# Editing a minibinder against an acyl carrier protein

The starting design is an 88-residue helical minibinder that rests its third and fourth helices against an acyl carrier protein from Actinomycetes.

Target sequence: MDGNTIERRTDRLETLRGMIAAVLEIEPEELTDEGQFGEEYDADSLSAIEILSRIDKEFGVEIPTAEVERMDNLVHVYDIVAEYAHWDAR

Starting design: SELIARIRRAVRKVKREVGDEDEEISEIVEEILELADEEDPDLEEIIELIYELMVKLFRRGYDGSPRMQRILRSLASIIEEYRAMRRQ

A model of the two together, with the target as the first chain:
Amino acid sequence: MDGNTIERRTDRLETLRGMIAAVLEIEPEELTDEGQFGEEYDADSLSAIEILSRIDKEFGVEIPTAEVERMDNLVHVYDIVAEYAHWDAR
Amino acid sequence: SELIARIRRAVRKVKREVGDEDEEISEIVEEILELADEEDPDLEEIIELIYELMVKLFRRGYDGSPRMQRILRSLASIIEEYRAMRRQ
């Protein structure tokens, strides 16, 4: 992975971290890459749906609501968004 | 059932708040109410539609009003009750 690819992944991941942390009403530094939203941060169905809606607006994507159950930590959210936004189109 | 009654009440509140100005929201509302009126309602299908309804309410900016926020909390509570029922 070259330096530009690492910077884009880092920028995108930190954008998602800030967005999700805002929904969960925690600081971004509290949200770990693999921390389970429901178990560690008291996320509920409203949190999950708000996160999905903000991602759709921010990245101009249409993530199916069926993906909500898989959006249970930051890395999983990143992978799903990258898929629908075609961030790693190779 | 008690959950079906809660669903009807919350969804009717969405209908009153949005009116018929948004065709997509209206269609989801009517579909939920139709399914809820069936003799043996398919709760899983209804819950999936509630998820879609809430996403559209957020995307269309309806989440900004205090009344809609209370309705959204009620819908979320319905989803959580359904999930709890499934764990048993």
């Amino acid at each position: 992975m070259d330096g530009n690819t690492i910077e884009r992944r880092t920028d995108r991941l930190e954008t998602l971290r800030g967005m999700i942390a805002a929904v969960l009403e925690i600081e971004p530094e509290e949200l770990t890459d693999e921390g389970q939203f429901g178990e560690e941060y008291d996320a509920d169905s409203l949190s999950a749906i708000e996160i999905l809606s903000r991602i759709d607006k921010e990245f101009g994507v249409e993530i199916p609501t069926a993906e909500v159950e898989r959006m249970d930590n930051l890395v999983h959210v990143y992978d799903i968004v990258a898929e629908y936004a075609h961030w790693d189109a190779r | 059932s008690e959950l079906i009654a809660r669903i009807r009440r919350a969804v009717r509140k969405v209908k009153r708040e949005v009116g018929d100005e948004d065709e997509e929201i209206s269609e989801i509302v009517e579909e939920i109410l139709e399914l809820a009126d069936e003799e043996d309602p398919d709760l899983e299908e209804i819950i999936e539609l509630i998820y879609e309804l809430m996403v559209k309410l957020f995307r269309r900016g309806y989440d900004g009003s205090p009344r809609m926020q209370r309705i959204l909390r009620s819908l979320a509570s319905i989803i959580e009750e359904y999930r709890a029922m499934r764990r048993q």

On binder helix 3, Y51, M54, V55 and F58 gather around target I49, with F58 also reaching target L46, E50 and S53. On helix 4, A76 lies against target L46, while E80 and R83 hydrogen-bond to target S45. All structures and binding effects here are predicted by computer, not measured in a laboratory.

## E80D

Q: What does E80D, on helix 4, do to the starting design?

A: It brings a predicted gain and becomes the current lead. Like glutamate, the shorter aspartate hydrogen-bonds to target S45 and its backbone. It also sits near the like charge of target D44, and binder V55 loses touch with target I49, so the contacts do not readily explain the gain.

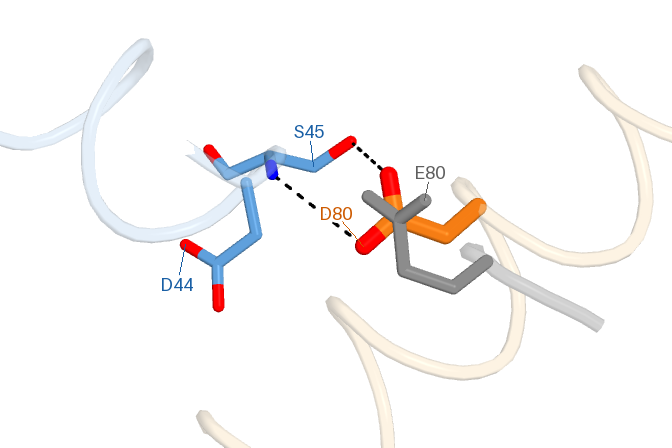
E80D beside target D44 and S45, with the old side chain gray, the new one orange and target residues blue. Each close-up shows one of several predicted models, with close polar atoms joined by dashes; a bond that most other predictions lack is treated as absent in the text.

## V55Y

Q: How does V55Y, on helix 3, compare with the current lead?

A: This is a predicted gain, and the edit is kept. Valine reaches only target T65, whereas tyrosine also lies against target I49, L52 and S53 and hydrogen-bonds to target D56. Its ring probably fills open space while its hydroxyl finds a polar partner.

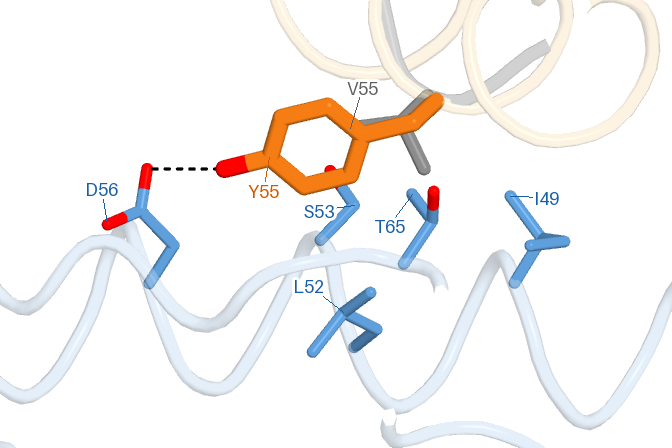
V55Y with target I49, L52, S53, D56 and T65.

## R83F

Q: What follows from R83F on helix 4?

A: A predicted loss follows, so arginine stays. Here arginine only grazes target S45 and E69. Phenylalanine settles against E69, but binder D80 loses its hydrogen bond to the target S45 backbone. A nonpolar ring may be poor company for an acidic side chain.

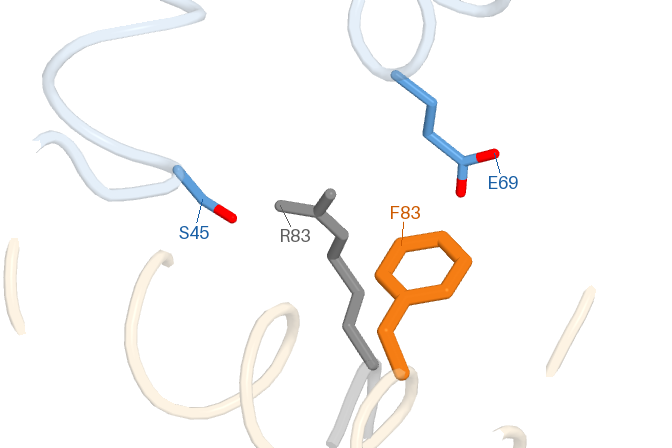
R83F with target S45 and E69.

## E52L

Q: Does E52L, on helix 3, change anything?

A: Predicted binding is about the same, and the edit is dropped. Either side chain merely brushes target T65. Binder Y51 gains a hydrogen bond to target E69 while binder R59 loses a salt bridge to target D56, changes that may offset each other.

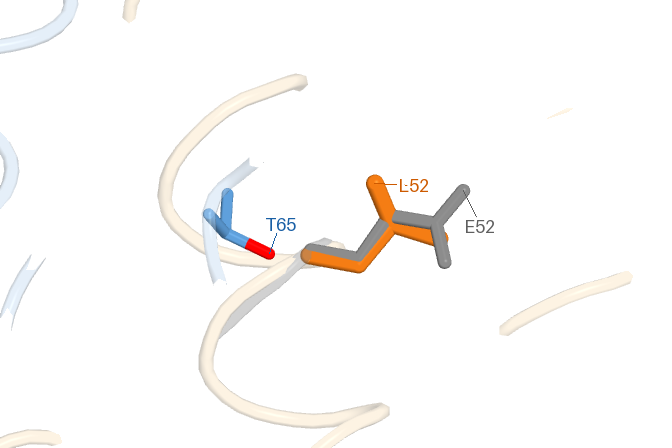
E52L near target T65.

## D80I

Q: How does the design respond to D80I?

A: The predicted loss is large, and aspartate is retained. The variant has no reliably modelled binding arrangement. Isoleucine cannot supply the side-chain hydrogen bonds that aspartate makes to target S45 and its backbone, which suggests they matter more than relieving repulsion from target D44.

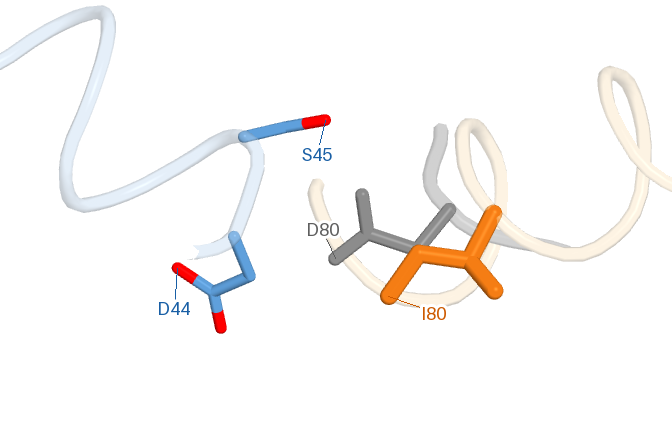
D80I with target D44 and S45.

## Y51M and F58L

Q: What comes of pairing Y51M and F58L on helix 3?

A: The pair yields a predicted gain, and both edits enter the current lead. Methionine keeps tyrosine's contact with target I49 but gives up target T65 and V68. Leucine holds target I49 and E50 while releasing target L46. Slimmer side chains may let the helix seat better, though neither edit can be credited alone.

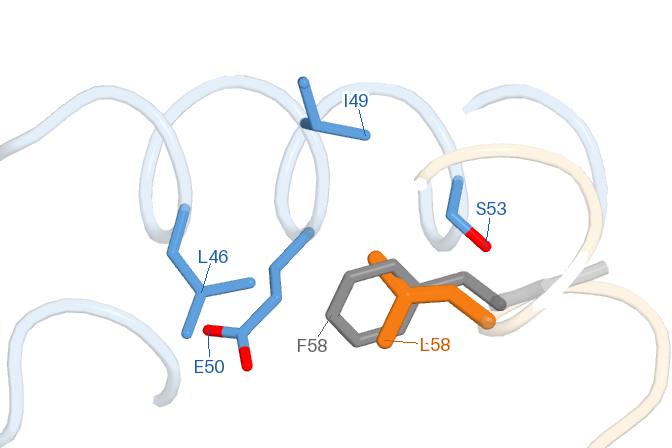
F58L with target L46, I49, E50 and S53.

## M54R

Q: What happens with M54R on helix 3?

A: The result is a large predicted loss, and the edit is discarded. Methionine nestles against target L46 and I49; with arginine, the binder cannot be placed with confidence. Burying a charge against these nonpolar residues is probably costly.

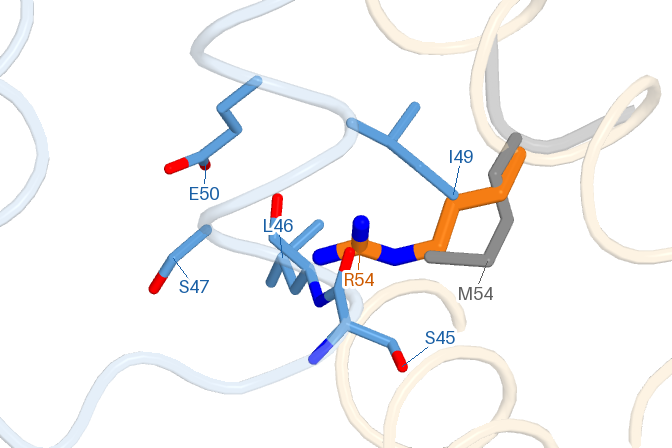
M54R, laid onto the earlier design's pose, with target S45, L46, S47, I49 and E50.

## E48N

Q: Where does E48N, on helix 3, leave the design?

A: There is no clear predicted change, so the current lead stands. Glutamate has no lasting contact with the target, and asparagine only skims target T65. Binder E52 picks up a hydrogen bond to that threonine, with no evident benefit.

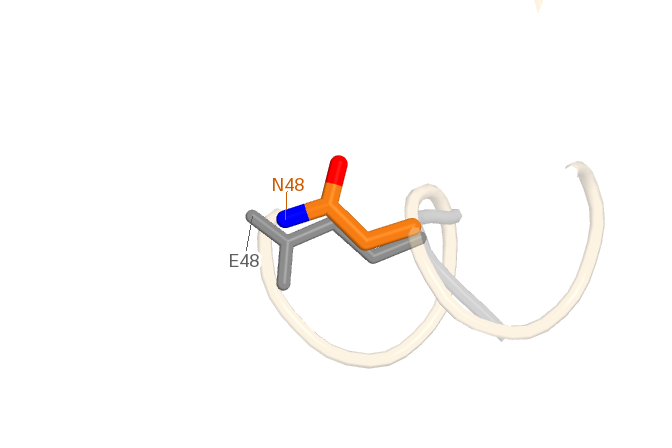
E48N, with no target residue close enough to be drawn.

## L72V and R86M

Q: How do L72V and R86M fare together on helix 4?

A: They produce a large predicted loss, and neither is kept. Valine scarcely reaches target L46, which leucine rests against, and methionine forfeits arginine's salt bridge to target E69. Binder R83 loses its bridge to E69 too. Lost packing, lost charge pairing or both could be responsible.

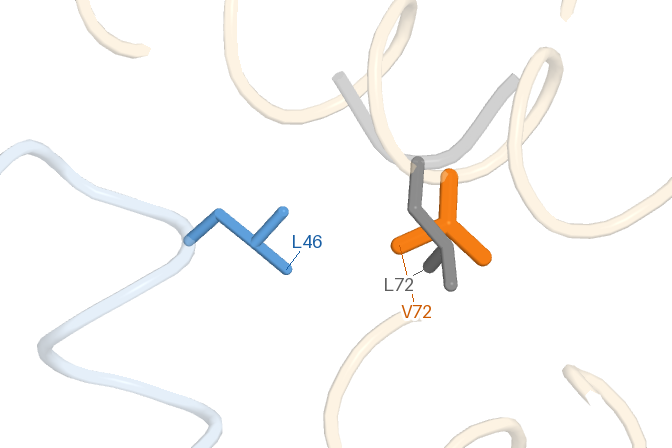
L72V with target L46.

## M54F

Q: What is the effect of M54F?

A: Predicted binding suffers a large loss, so methionine remains. No dependable pose emerges for the variant. Phenylalanine is nonpolar, so hydrophobicity alone seems insufficient here: a rigid ring may not fit against target L46 and I49 as a flexible chain does.

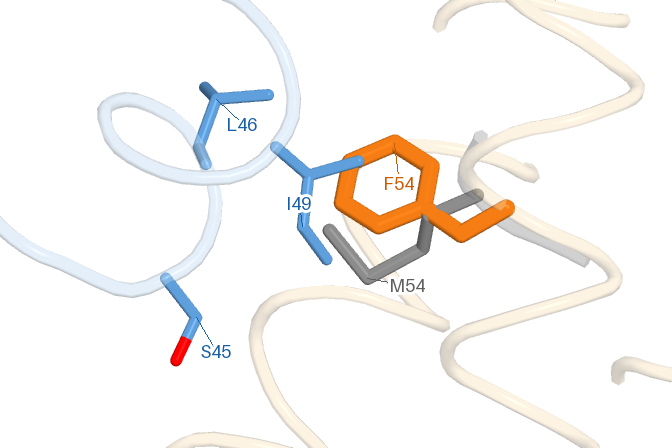
M54F with target S45, L46 and I49.

## L58A and R83Y

Q: What does combining L58A and R83Y do?

A: It causes a large predicted loss, and both edits are set aside. Alanine gives up leucine's packing against target I49 and E50, leaving a backbone hydrogen bond to target K57. Arginine, which in the current lead hydrogen-bonds to target S45 and forms a salt bridge with target E69, gives way to a tyrosine that hardly meets E69. The edits' separate shares are unknown.

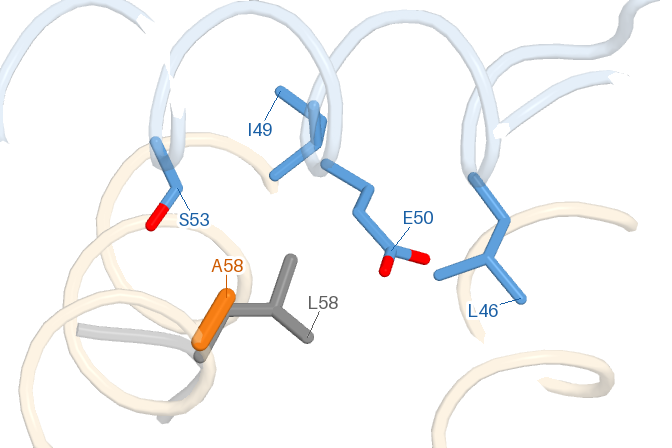
L58A with target L46, I49, E50 and S53.

## R83P

Q: How does R83P turn out?

A: It gives a predicted loss and is not adopted. Arginine's links to target S45 and E69 vanish, as does the salt bridge from binder R86 to E69. Proline lacks the charge and reach to replace them, and it may also distort helix 4.

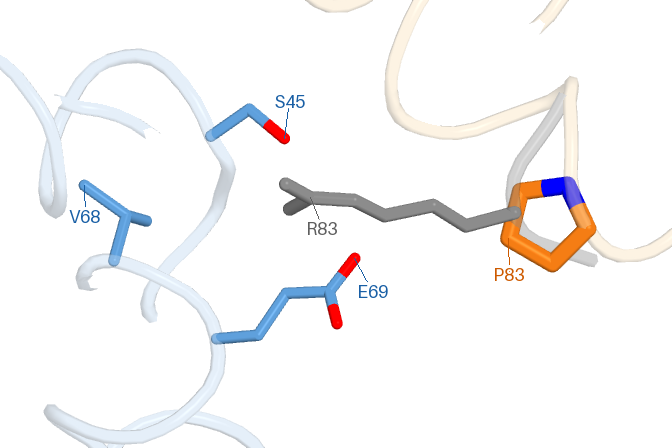
R83P with target S45, V68 and E69.

## L33M and Y62L

Q: What about L33M on helix 2, with Y62L in a loop?

A: Together they give a predicted gain and are carried forward. Neither position touches the target consistently, before or after, so the contacts offer no explanation. An effect on the binder's own fold is possible, from either edit or both.

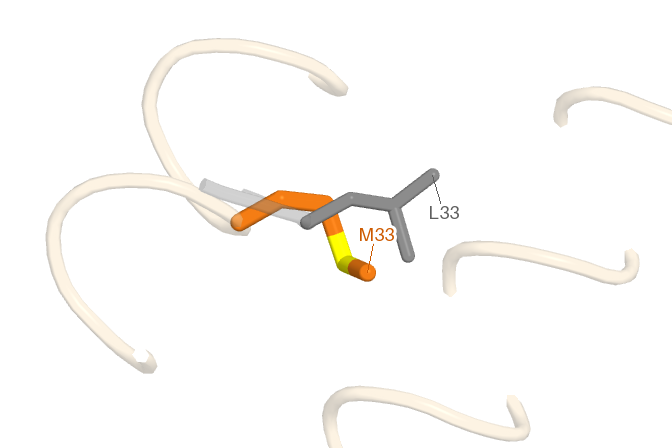
L33M, with no target residue near enough to show.

## E39G

Q: What does the loop edit E39G do?

A: The prediction is essentially unchanged, and glutamate stays. Neither residue makes steady contact with the target, so this loop position appears to contribute little to the interface.

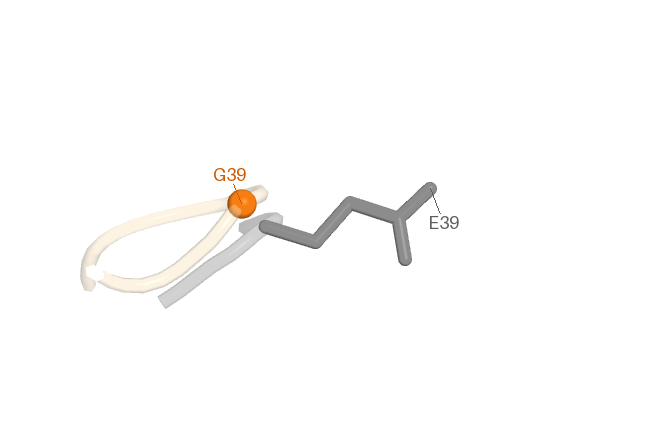
E39G, with no target residue within drawing range.

## M51F

Q: How does M51F compare with the current lead?

A: It shows a large predicted loss and is left behind. Methionine now touches target I49 and T65; phenylalanine keeps I49 but trades T65 for target V68. Binder M54 also loses contact with I49, so the ring may crowd its neighbor. Tyrosine was tolerated at this position earlier, though in different surroundings.

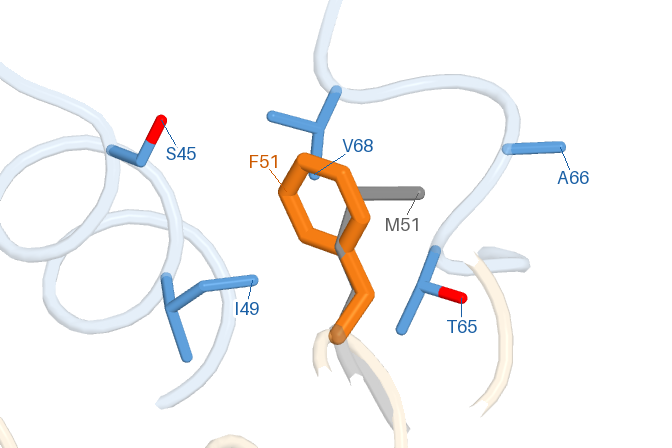
M51F with target S45, I49, T65, A66 and V68.

## R73V and R86H

Q: What results from R73V and R86H on helix 4?

A: A large predicted loss results, and both arginines stay. Binder R73 forms a salt bridge with target D44 and leans on target L46, which valine only grazes. Histidine fails to keep binder R86's salt bridge to target E69. Weaker pairing with these acidic residues is a plausible cause, but the edits are not separated.

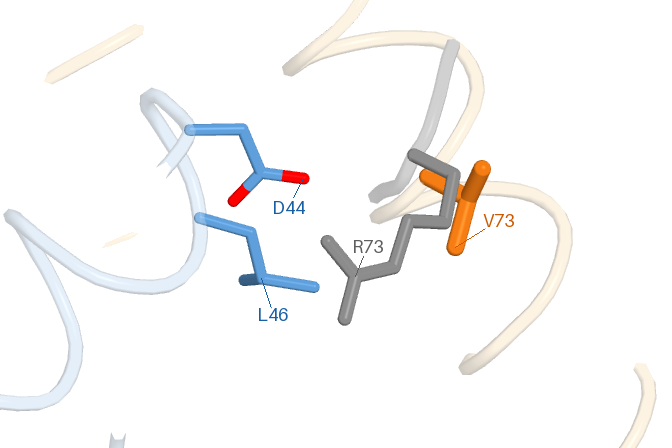
R73V with target D44 and L46.

## M54Y

Q: What does M54Y do to the current lead?

A: The variant takes a large predicted loss and is not kept. Methionine's packing against target L46 and I49 gives way to an uncertain pose. As with arginine and phenylalanine, a bulkier side chain seems not to suit this space.

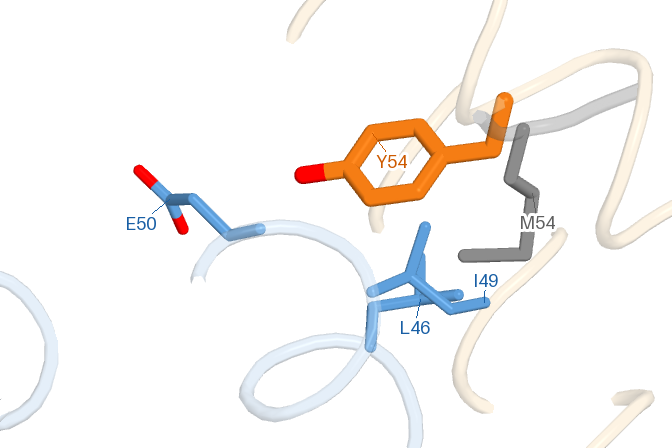
M54Y with target L46, I49 and E50.

## The final design

The best design overall carries L33M, Y51M, V55Y, F58L, Y62L and E80D. It shows a large predicted gain over the start, with a confidently modelled interface.

Final sequence: SELIARIRRAVRKVKREVGDEDEEISEIVEEIMELADEEDPDLEEIIELIMELMYKLLRRGLDGSPRMQRILRSLASIIDEYRAMRRQ

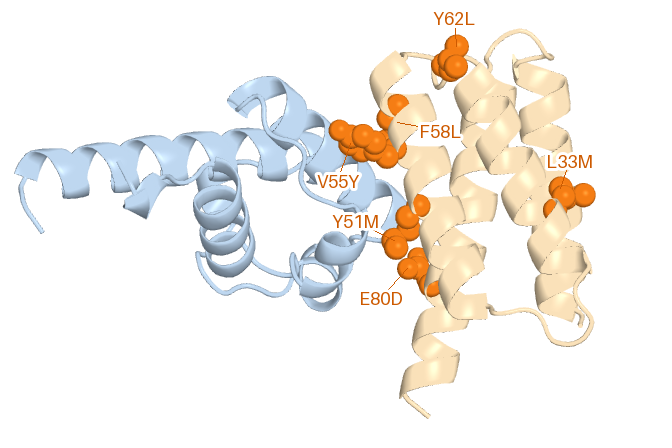
The final complex, with the target pale blue, the binder pale orange and side chains that differ from the start as orange spheres.

## What this target wants from a binder

The predictions favor flexible, medium-sized nonpolar side chains around target L46 and I49, supplied by binder M51, M54 and L58, with L72 and A76 also covering L46. Binder position 55 has room for tyrosine, which spreads across the target surface and hydrogen-bonds to target D56.

Around that patch, they favor polar partners: aspartate at binder position 80 for target S45, and arginines at binder 73 for target D44 and at 83 and 86 for target E69. The evidence for R73, R86, L72 and L58 comes only from paired edits.

The computed results argue against bulky or charged replacements for binder M54, phenylalanine at 51, a nonpolar residue at 80, and a ring or proline at 83. The edits tried at binder 39, 48 and 52 make little predicted difference, although the gain from L33M with Y62L suggests that residues outside the interface can still matter.